# Changing an antibody against a bacterial CRM domain-containing protein

Target (residues written without a prefix): MSDALTSAQTRKLKAIAQRLDASIKIGKNGLTDGFLKEVDDALKRDELVKVRFVEFKEEKKELAPKIAEQTQSHLVTRVGHVAVYYREKPDPAKRNIKE

Starting antibody Fv (heavy chain H:, light chain L:, each numbered sequentially): VH: QVQLQESGPGLVAPSQSLSITCTVSGFSFTSDFFNWVRQPPGKGLEWLGMILLPRLKYYNSALKSRLSISKDNSKSQVFLKMNSLHTDDTARYYCARMEKRRFDYWGQGTTVTVSS VL: DIVLTQSPASLSASVGETVTITCRASGNIVKWLAWYQQKQGKSPQLLVYYASNLADGVPSRFSGSGSGTQYSLKINSLQPDDFGSYYCQHGFSPITFGGGTKLEIK

Computed backbone of the complex, before any changes:
Amino acid sequence: MSDALTSAQTRKLKAIAQRLDASIKIGKNGLTDGFLKEVDDALKRDELVKVRFVEFKEEKKELAPKIAEQTQSHLVTRVGHVAVYYREKPDPAKRNIKE
Amino acid sequence: QVQLQESGPGLVAPSQSLSITCTVSGFSFTSDFFNWVRQPPGKGLEWLGMILLPRLKYYNSALKSRLSISKDNSKSQVFLKMNSLHTDDTARYYCARMEKRRFDYWGQGTTVTVSS
Amino acid sequence: DIVLTQSPASLSASVGETVTITCRASGNIVKWLAWYQQKQGKSPQLLVYYASNLADGVPSRFSGSGSGTQYSLKINSLQPDDFGSYYCQHGFSPITFGGGTKLEIK
Repeated sequence: MSDALTSAQTRKLKAIAQRLDASIKIGKNGLTDGFLKEVDDALKRDELVKVRFVEFKEEKKELAPKIAEQTQSHLVTRVGHVAVYYREKPDPAKRNIKE
Repeated sequence: QVQLQESGPGLVAPSQSLSITCTVSGFSFTSDFFNWVRQPPGKGLEWLGMILLPRLKYYNSALKSRLSISKDNSKSQVFLKMNSLHTDDTARYYCARMEKRRFDYWGQGTTVTVSS
Repeated sequence: DIVLTQSPASLSASVGETVTITCRASGNIVKWLAWYQQKQGKSPQLLVYYASNLADGVPSRFSGSGSGTQYSLKINSLQPDDFGSYYCQHGFSPITFGGGTKLEIK
């Protein structure tokens, strides 16, 4: 969680993320409590989540890292108008994604 | 090293507008929330609002109609404007950086007195 | 808007005592709660974030705890430098602070 992702971890997560839908969207109101809770819940469930910038496309360089900070997650990659976030579950036995 | 310094007018008449500048140094300015917090004499802390991006701002619900927050990335400055001042707007005004939903750096504050 | 109810409003204690200050939220804040110390004439300083993590340089005699709507700051073995005001703050927009606790030397 607090440690930076290794290059190997990042490559693996990017490969998995290619198959994900961007089911969570950030809209006009930005980093609302509802949006952040939606991201947090998805991270708790799936460990890896794809967020689409419907709004703030020109500001995503600044905003994408802030989402990671606000959800205590890792920003895996940002491609086009999509950012991918990773947060492993606390219990190793319950993790979806293995190193 | 992060440093924040507020600069304001000191004394302002009622019904006028307040403008305060927070000058930030010692880190990347463009990627953090900056907040305004005030404290009336002998009283507690009151959050006024915050800004991350020109289009991403949040305000105290009760004061929203009188507040405007903006920033200038080229000067690393955050601005607070408050209209229609009353004497109970007398307070020390702080700017503070927010990281991970807490205020880890505070300026020393500037006192604004609203009096005839 | 989430309201933080902080108690007690003031507290007198002696050096060496242990004190506990509480902060109750009007809704679940999921441990997004911070504590600040403010000494007379100074700016607030972060003590605790995410309910229980000590900020850098904060002595281990300070500890935070809680979840849901109930949170506490505990100060073991009070030192002279610990007297001042304490505030809790939640991390949801719009942000609010508790009303404060003034900790005075007995």

Every structure and every shift in binding described here comes from a computational model, and none has been observed in an experiment.

## CDR-H3 and CDR-L3 at the target's helices

Problem: H:E99 in CDR-H3 rests against E69, placing two negative charges close together. What does H:E99->Y do?

Solution: Predicted affinity stays about level, so the starting design remains the current lead. Tyrosine still lies against E69, and the H:K100 backbone gains a hydrogen bond to it. The like-charge pairing apparently costs little.

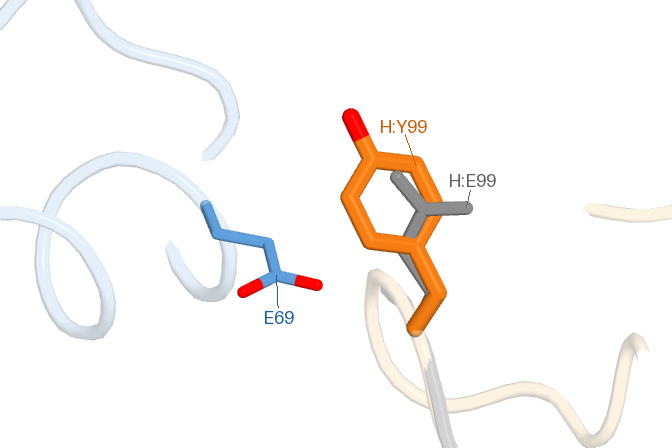
H:E99->Y beside E69, with the old side chain in gray, the new one in orange and the target in blue. The close-ups each come from a single predicted structure, whose polar contacts are dashed; a bond that most other predictions lack is treated as absent in the text.

Problem: L:P94 in CDR-L3 has no lasting contact with the target. Does L:P94->S matter?

Solution: Predicted affinity increases greatly, and this becomes the current lead. The L:S94 backbone hydrogen-bonds to D33, probably through the amide hydrogen that proline lacks. The interface also shifts: H:R101 gains contact with L36, a salt bridge to D40 and a backbone hydrogen bond to Q70, while H:L52, H:L53 and L:F92 give up some packing.

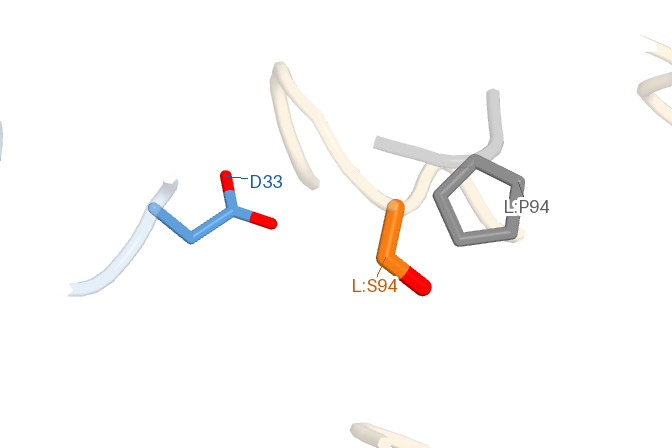
L:P94->S with D33.

## The N29–T32 loop and its neighboring helices

Problem: H:Y58 in CDR-H2 hydrogen-bonds to the backbone of N29 and L31. How does H:Y58->I fare?

Solution: It is a poorer predicted binder. Isoleucine only grazes L31. Shorter and without a polar group, it cannot replace the hydrogen bonds, which likely explains the loss.

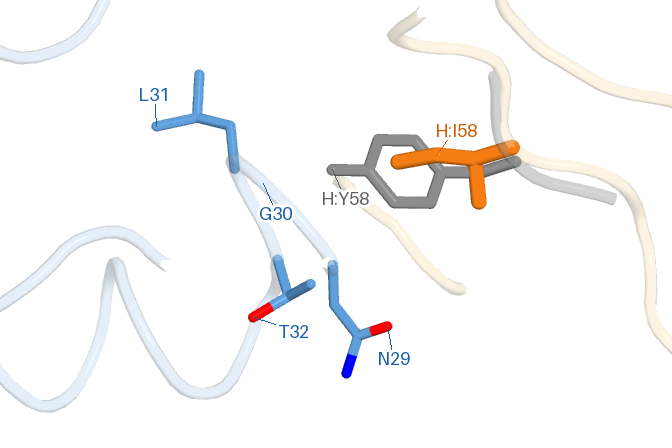
H:Y58->I with N29, G30, L31 and T32.

Problem: The backbone of H:S31 in CDR-H1 hydrogen-bonds to K66. L:F92 in CDR-L3 lies against L31, L36 and Q70, with its backbone bonded to D33. What follows from H:S31->D + L:F92->W?

Solution: The calculation strongly disfavors the pair. Yet both backbone bonds survive, and tryptophan adds contact with T32 and a hydrogen bond to the L31 backbone. The contacts do not explain this result, and neither change can be blamed alone.

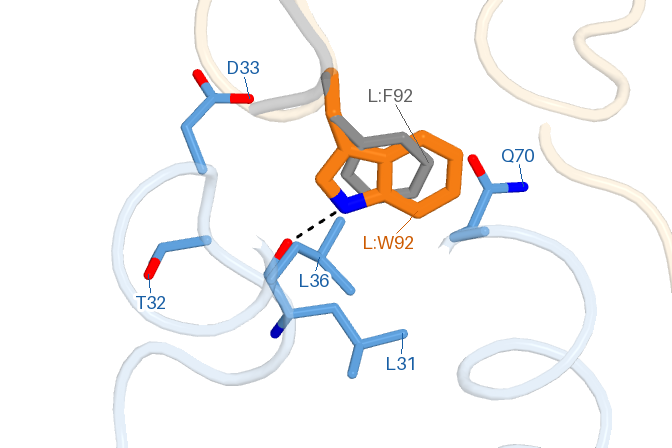
L:F92->W with L31, T32, D33, L36 and Q70.

Problem: H:F33 in CDR-H1 leans on K66, while H:R101 touches L36, pairs with D40 and hydrogen-bonds to Q70. What about H:F33->E + H:R101->T?

Solution: Together they are predicted to weaken binding. Glutamate hardly reaches K66 or Q70, and threonine keeps only packing against Q70. The H:S31 and H:D32 links to K66 vanish, as does a hydrogen bond from L:W32 to D40. Packing gained in CDR-H2 seems too little compensation.

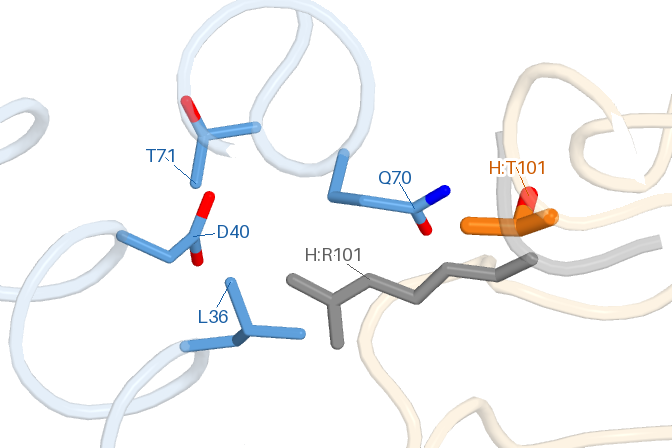
H:R101->T with L36, D40, Q70 and T71.

Problem: H:L53 in CDR-H2 sits against E59 and L63. Does the smaller side chain of H:L53->V make a difference?

Solution: The calculation finds little difference, and the current lead stays. Valine touches E59 and E62, while H:L52 and H:L56 take over contact with L63. The neighbors appear able to cover for it.

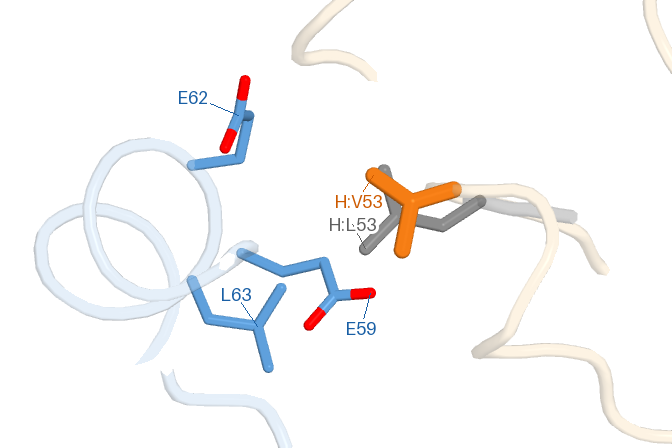
H:L53->V with E59, E62 and L63.

## CDR-L3 around D33, with the heavy-chain loops

Problem: H:Y58 bonds to the backbone of N29 and L31. L:S93 touches T32 and hydrogen-bonds to D33 through both backbone and side chain. What is the effect of H:Y58->Q + L:S93->T?

Solution: Predicted affinity decreases sharply, and the model cannot place the antibody reliably. Glutamine may fall short of tyrosine's reach, or threonine's extra methyl may crowd D33, but without a trustworthy structure both are guesses.

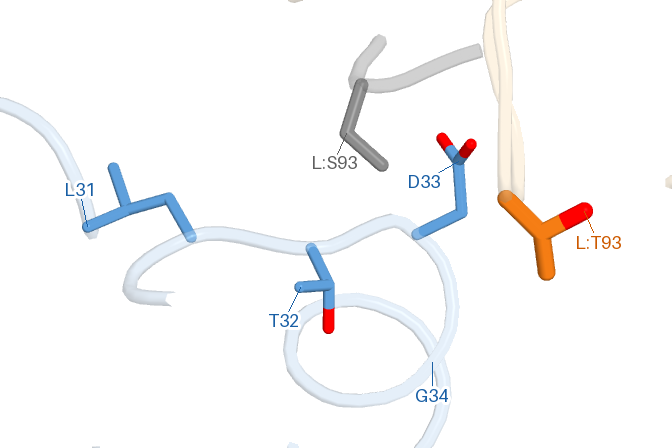
L:S93->T overlaid on the current lead's pose, with L31, T32, D33 and G34.

Problem: L:F92 covers L31, L36 and Q70, and L:S93 bonds to the acidic D33. How does L:F92->H + L:S93->R compare?

Solution: This is a much poorer predicted binder, with no dependable binding arrangement. Arginine might seem a natural partner for aspartate, but it may not fit where serine does. Histidine also brings polarity to a largely nonpolar patch. Either could be responsible.

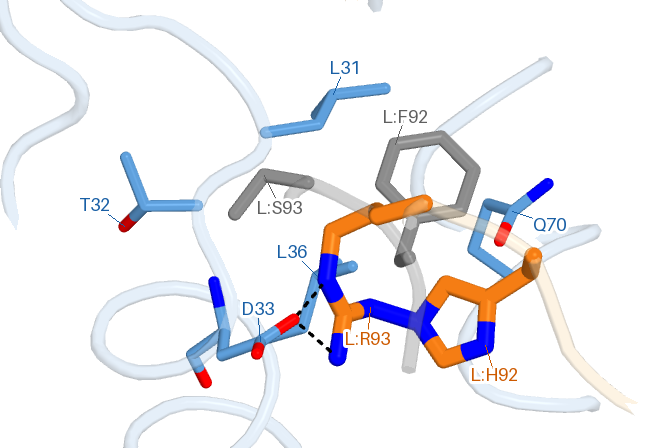
L:F92->H + L:S93->R with L31, T32, D33, L36 and Q70.

Problem: H:L52 in CDR-H2 just brushes L63, whereas L:F92 meets L31, L36 and Q70. What comes of H:L52->Y + L:F92->G?

Solution: The pair is disfavored by the calculation. Tyrosine settles against E62 and K66 and hydrogen-bonds to the E62 backbone, but glycine retains only a faint contact with D33. H:R101 also loses its D40 salt bridge and its backbone bond to Q70. Emptying L:92 plausibly outweighs what the new ring offers.

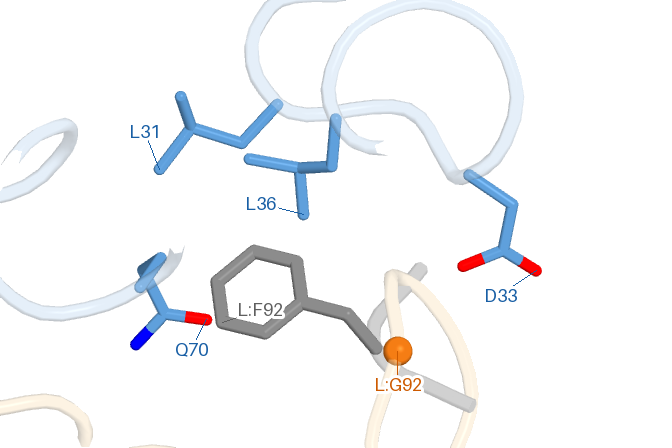
L:F92->G with L31, D33, L36 and Q70.

Problem: L:G91 in CDR-L3 skims D33, and the L:S94 backbone bonds to it. What happens with L:G91->S + L:S94->I?

Solution: Predicted affinity decreases. Neither new residue holds a contact with the target, and both H:R101 and L:W32 let go of D40. Isoleucine has an amide hydrogen, so the missing D33 bond suggests that loop shape matters too.

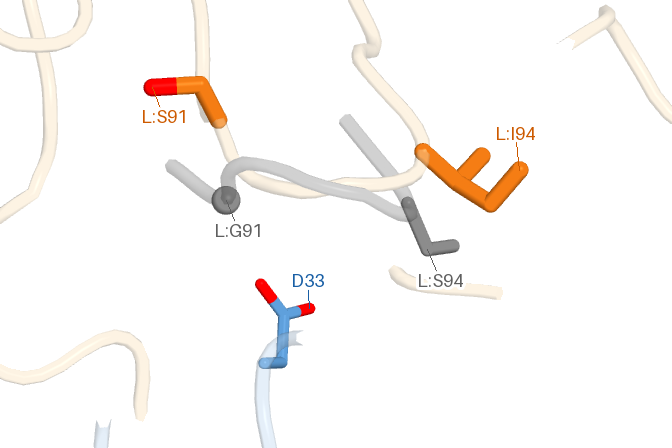
L:G91->S + L:S94->I with D33.

Problem: H:Y58 engages the backbone of N29 and L31, and L:F92 lies over L31, L36 and Q70. How does the model judge H:Y58->H + L:F92->R?

Solution: It predicts much weaker binding and finds no convincing pose. Histidine is shorter than tyrosine, and arginine would set a charge beside leucines. Both are possible causes that this step cannot separate.

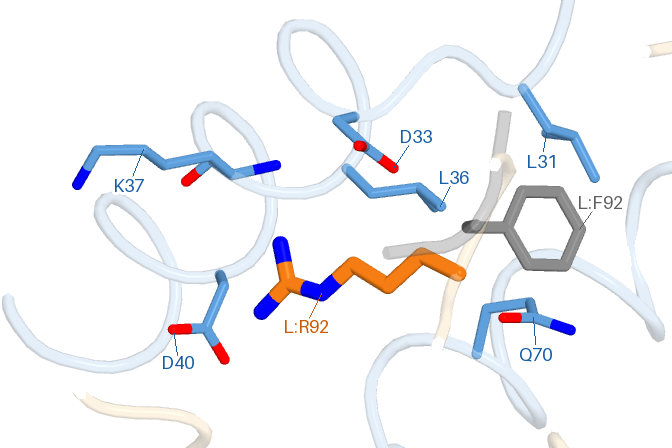
L:F92->R with L31, D33, L36, K37, D40 and Q70.

Problem: H:R101 reaches L36, D40 and Q70, while L:S94 bonds to D33. Where does H:R101->W + L:S94->D leave the design?

Solution: It becomes a poorer predicted binder. Tryptophan rests on D33 and L36 but loses arginine's salt bridge and hydrogen bonds, and aspartate scarcely meets D33. Removing a positive charge and adding a negative one probably suits this acidic stretch badly.

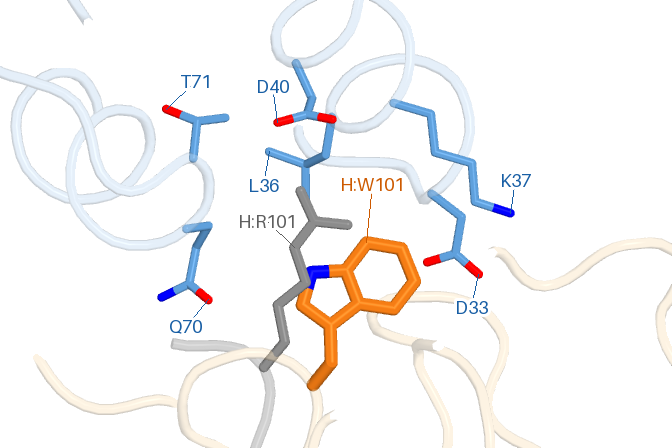
H:R101->W with D33, L36, K37, D40, Q70 and T71.

Problem: L:G91 makes only glancing contact with D33. What does L:G91->S do by itself?

Solution: Predicted affinity falls steeply, further than when L:S94->I accompanied it. Serine finds no stable partner, and H:R101 loses L36, D40 and its backbone bond to Q70. Glycine may provide room or a backbone shape that the neighboring loops need, so a residue can matter while hardly touching the target.

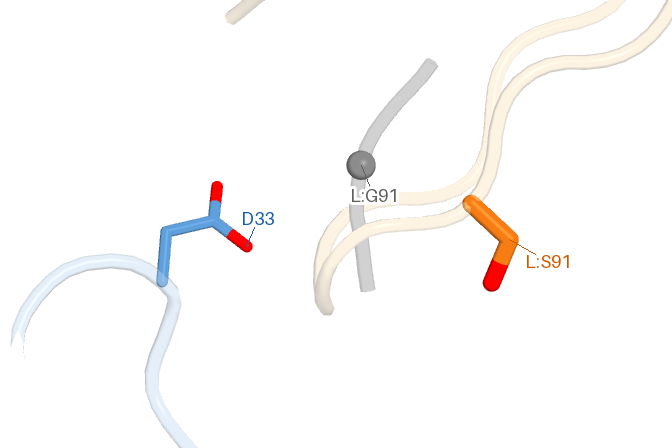
L:G91->S with D33.

## CDR-H2 and CDR-H3 along the E59–T71 helix, with CDR-L3

Problem: H:E99 lies against the like-charged E69, and L:F92 against L31, L36 and Q70. What results from H:E99->L + L:F92->L?

Solution: The combination is predicted to weaken binding. Both leucines keep their predecessors' partners, but H:R101 and L:W32 lose their links to D40. The cost may therefore come from a subtle shift elsewhere in the interface.

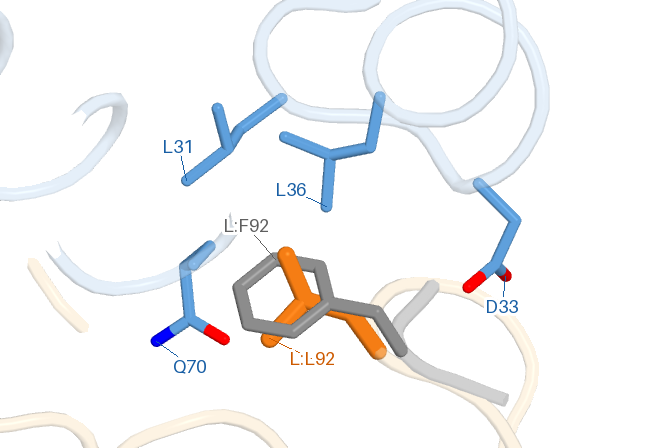
L:F92->L with L31, D33, L36 and Q70.

Problem: H:L56 in CDR-H2 touches F56, and H:E99 still faces E69. How does H:L56->M + H:E99->Y perform?

Solution: It is a better predicted binder, and both changes enter the current lead. Methionine spans G30, L31, F56 and L63, while tyrosine meets E69 without repulsion. A long, flexible, nonpolar side chain likely fills that hydrophobic patch well. H:E99->Y alone made little difference in the starting design, which points toward methionine, though methionine is never tested separately.

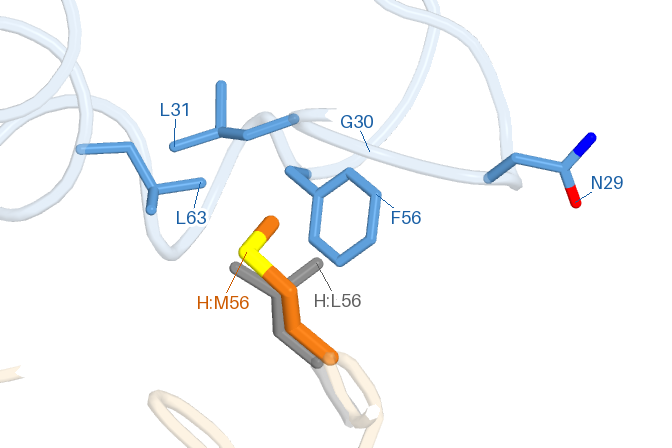
H:L56->M with N29, G30, L31, F56 and L63.

Problem: L:S94 holds D33 through its backbone. What does the positive charge of L:S94->K change?

Solution: Predicted affinity is essentially unchanged, and serine stays. Lysine keeps the backbone bond and forms no salt bridge. This suggests that the bond matters more than serine's hydroxyl.

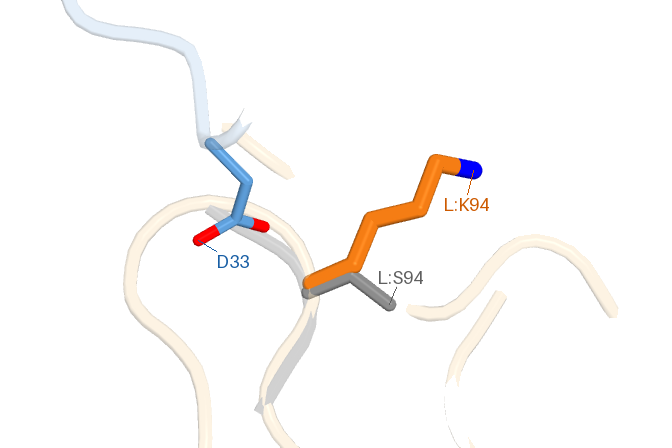
L:S94->K with D33.

Problem: H:L52 has only slight contact with L63, while L:F92 covers L31, L36 and Q70 and bonds to D33. What is the verdict on H:L52->F + L:F92->V?

Solution: The calculation favors the pair, which joins the current lead. Phenylalanine lies along E62, L63 and K66. Valine, unlike the earlier glycine, keeps L36 and the D33 backbone bond, and H:R101 gains packing against Q70. The ring may improve coverage of the helix while valine preserves enough at L:92, but their shares are unknown.

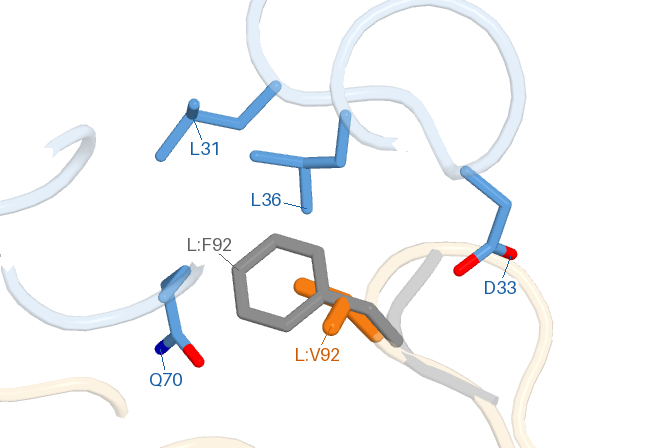
L:F92->V with L31, D33, L36 and Q70.

Problem: H:L53 rests on E59 and H:Y99 on E69. What does H:L53->P + H:Y99->K bring?

Solution: Predicted affinity decreases, so neither change is kept. Both contacts persist, but lysine forms no salt bridge with E69 and sits near the positive K66. That repulsion could be the cause, as could proline's constraint on CDR-H2.

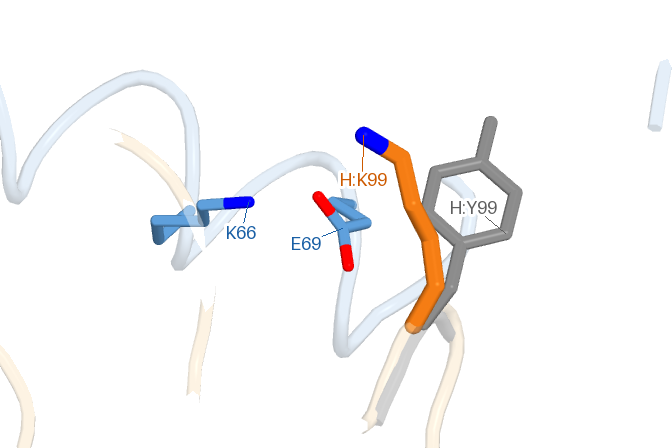
H:Y99->K with K66 and E69.

## The whole interface

The best design carries H:L52->F + H:L56->M + H:E99->Y + L:P94->S + L:F92->V and is a far better predicted binder than the start, with a confidently modelled interface.

Its sequence: VH: QVQLQESGPGLVAPSQSLSITCTVSGFSFTSDFFNWVRQPPGKGLEWLGMIFLPRMKYYNSALKSRLSISKDNSKSQVFLKMNSLHTDDTARYYCARMYKRRFDYWGQGTTVTVSS VL: DIVLTQSPASLSASVGETVTITCRASGNIVKWLAWYQQKQGKSPQLLVYYASNLADGVPSRFSGSGSGTQYSLKINSLQPDDFGSYYCQHGVSSITFGGGTKLEIK

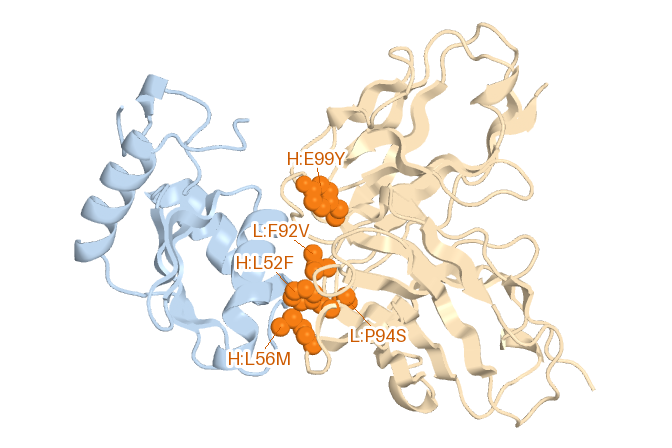
The final complex, with the target pale blue, the binder pale orange and the changed side chains as orange spheres.

The predictions favor a CDR-L3 that holds D33 through the backbones of L:92, L:93 and L:94. That goes with glycine at L:91, serine at L:93, and serine or lysine rather than proline at L:94. L:92 appears to suit a nonpolar side chain against L36, with valine working alongside H:F52, although leucine and tryptophan appear only in disfavored pairs.

On the heavy chain, the calculation favors tyrosine at H:58 for the backbone of N29 and L31, methionine at H:56 for the patch around F56 and L63, and phenylalanine at H:52 along E62, L63 and K66. H:53 accepts leucine or valine, and H:99 glutamate or tyrosine. The polar links worth preserving are H:D32 with K66, H:R55 with E59, L:W32 with D40 and H:R101 with Q70. The salt bridge from H:R101 to D40 is absent from the best design, so it seems dispensable.

The predictions argue against giving L:91 a side chain or replacing H:Y58. Less certainly, because these changes come in pairs, they discourage replacing L:S93 or H:R101, putting glycine, histidine or arginine at L:92, and placing like charges beside D33 or K66.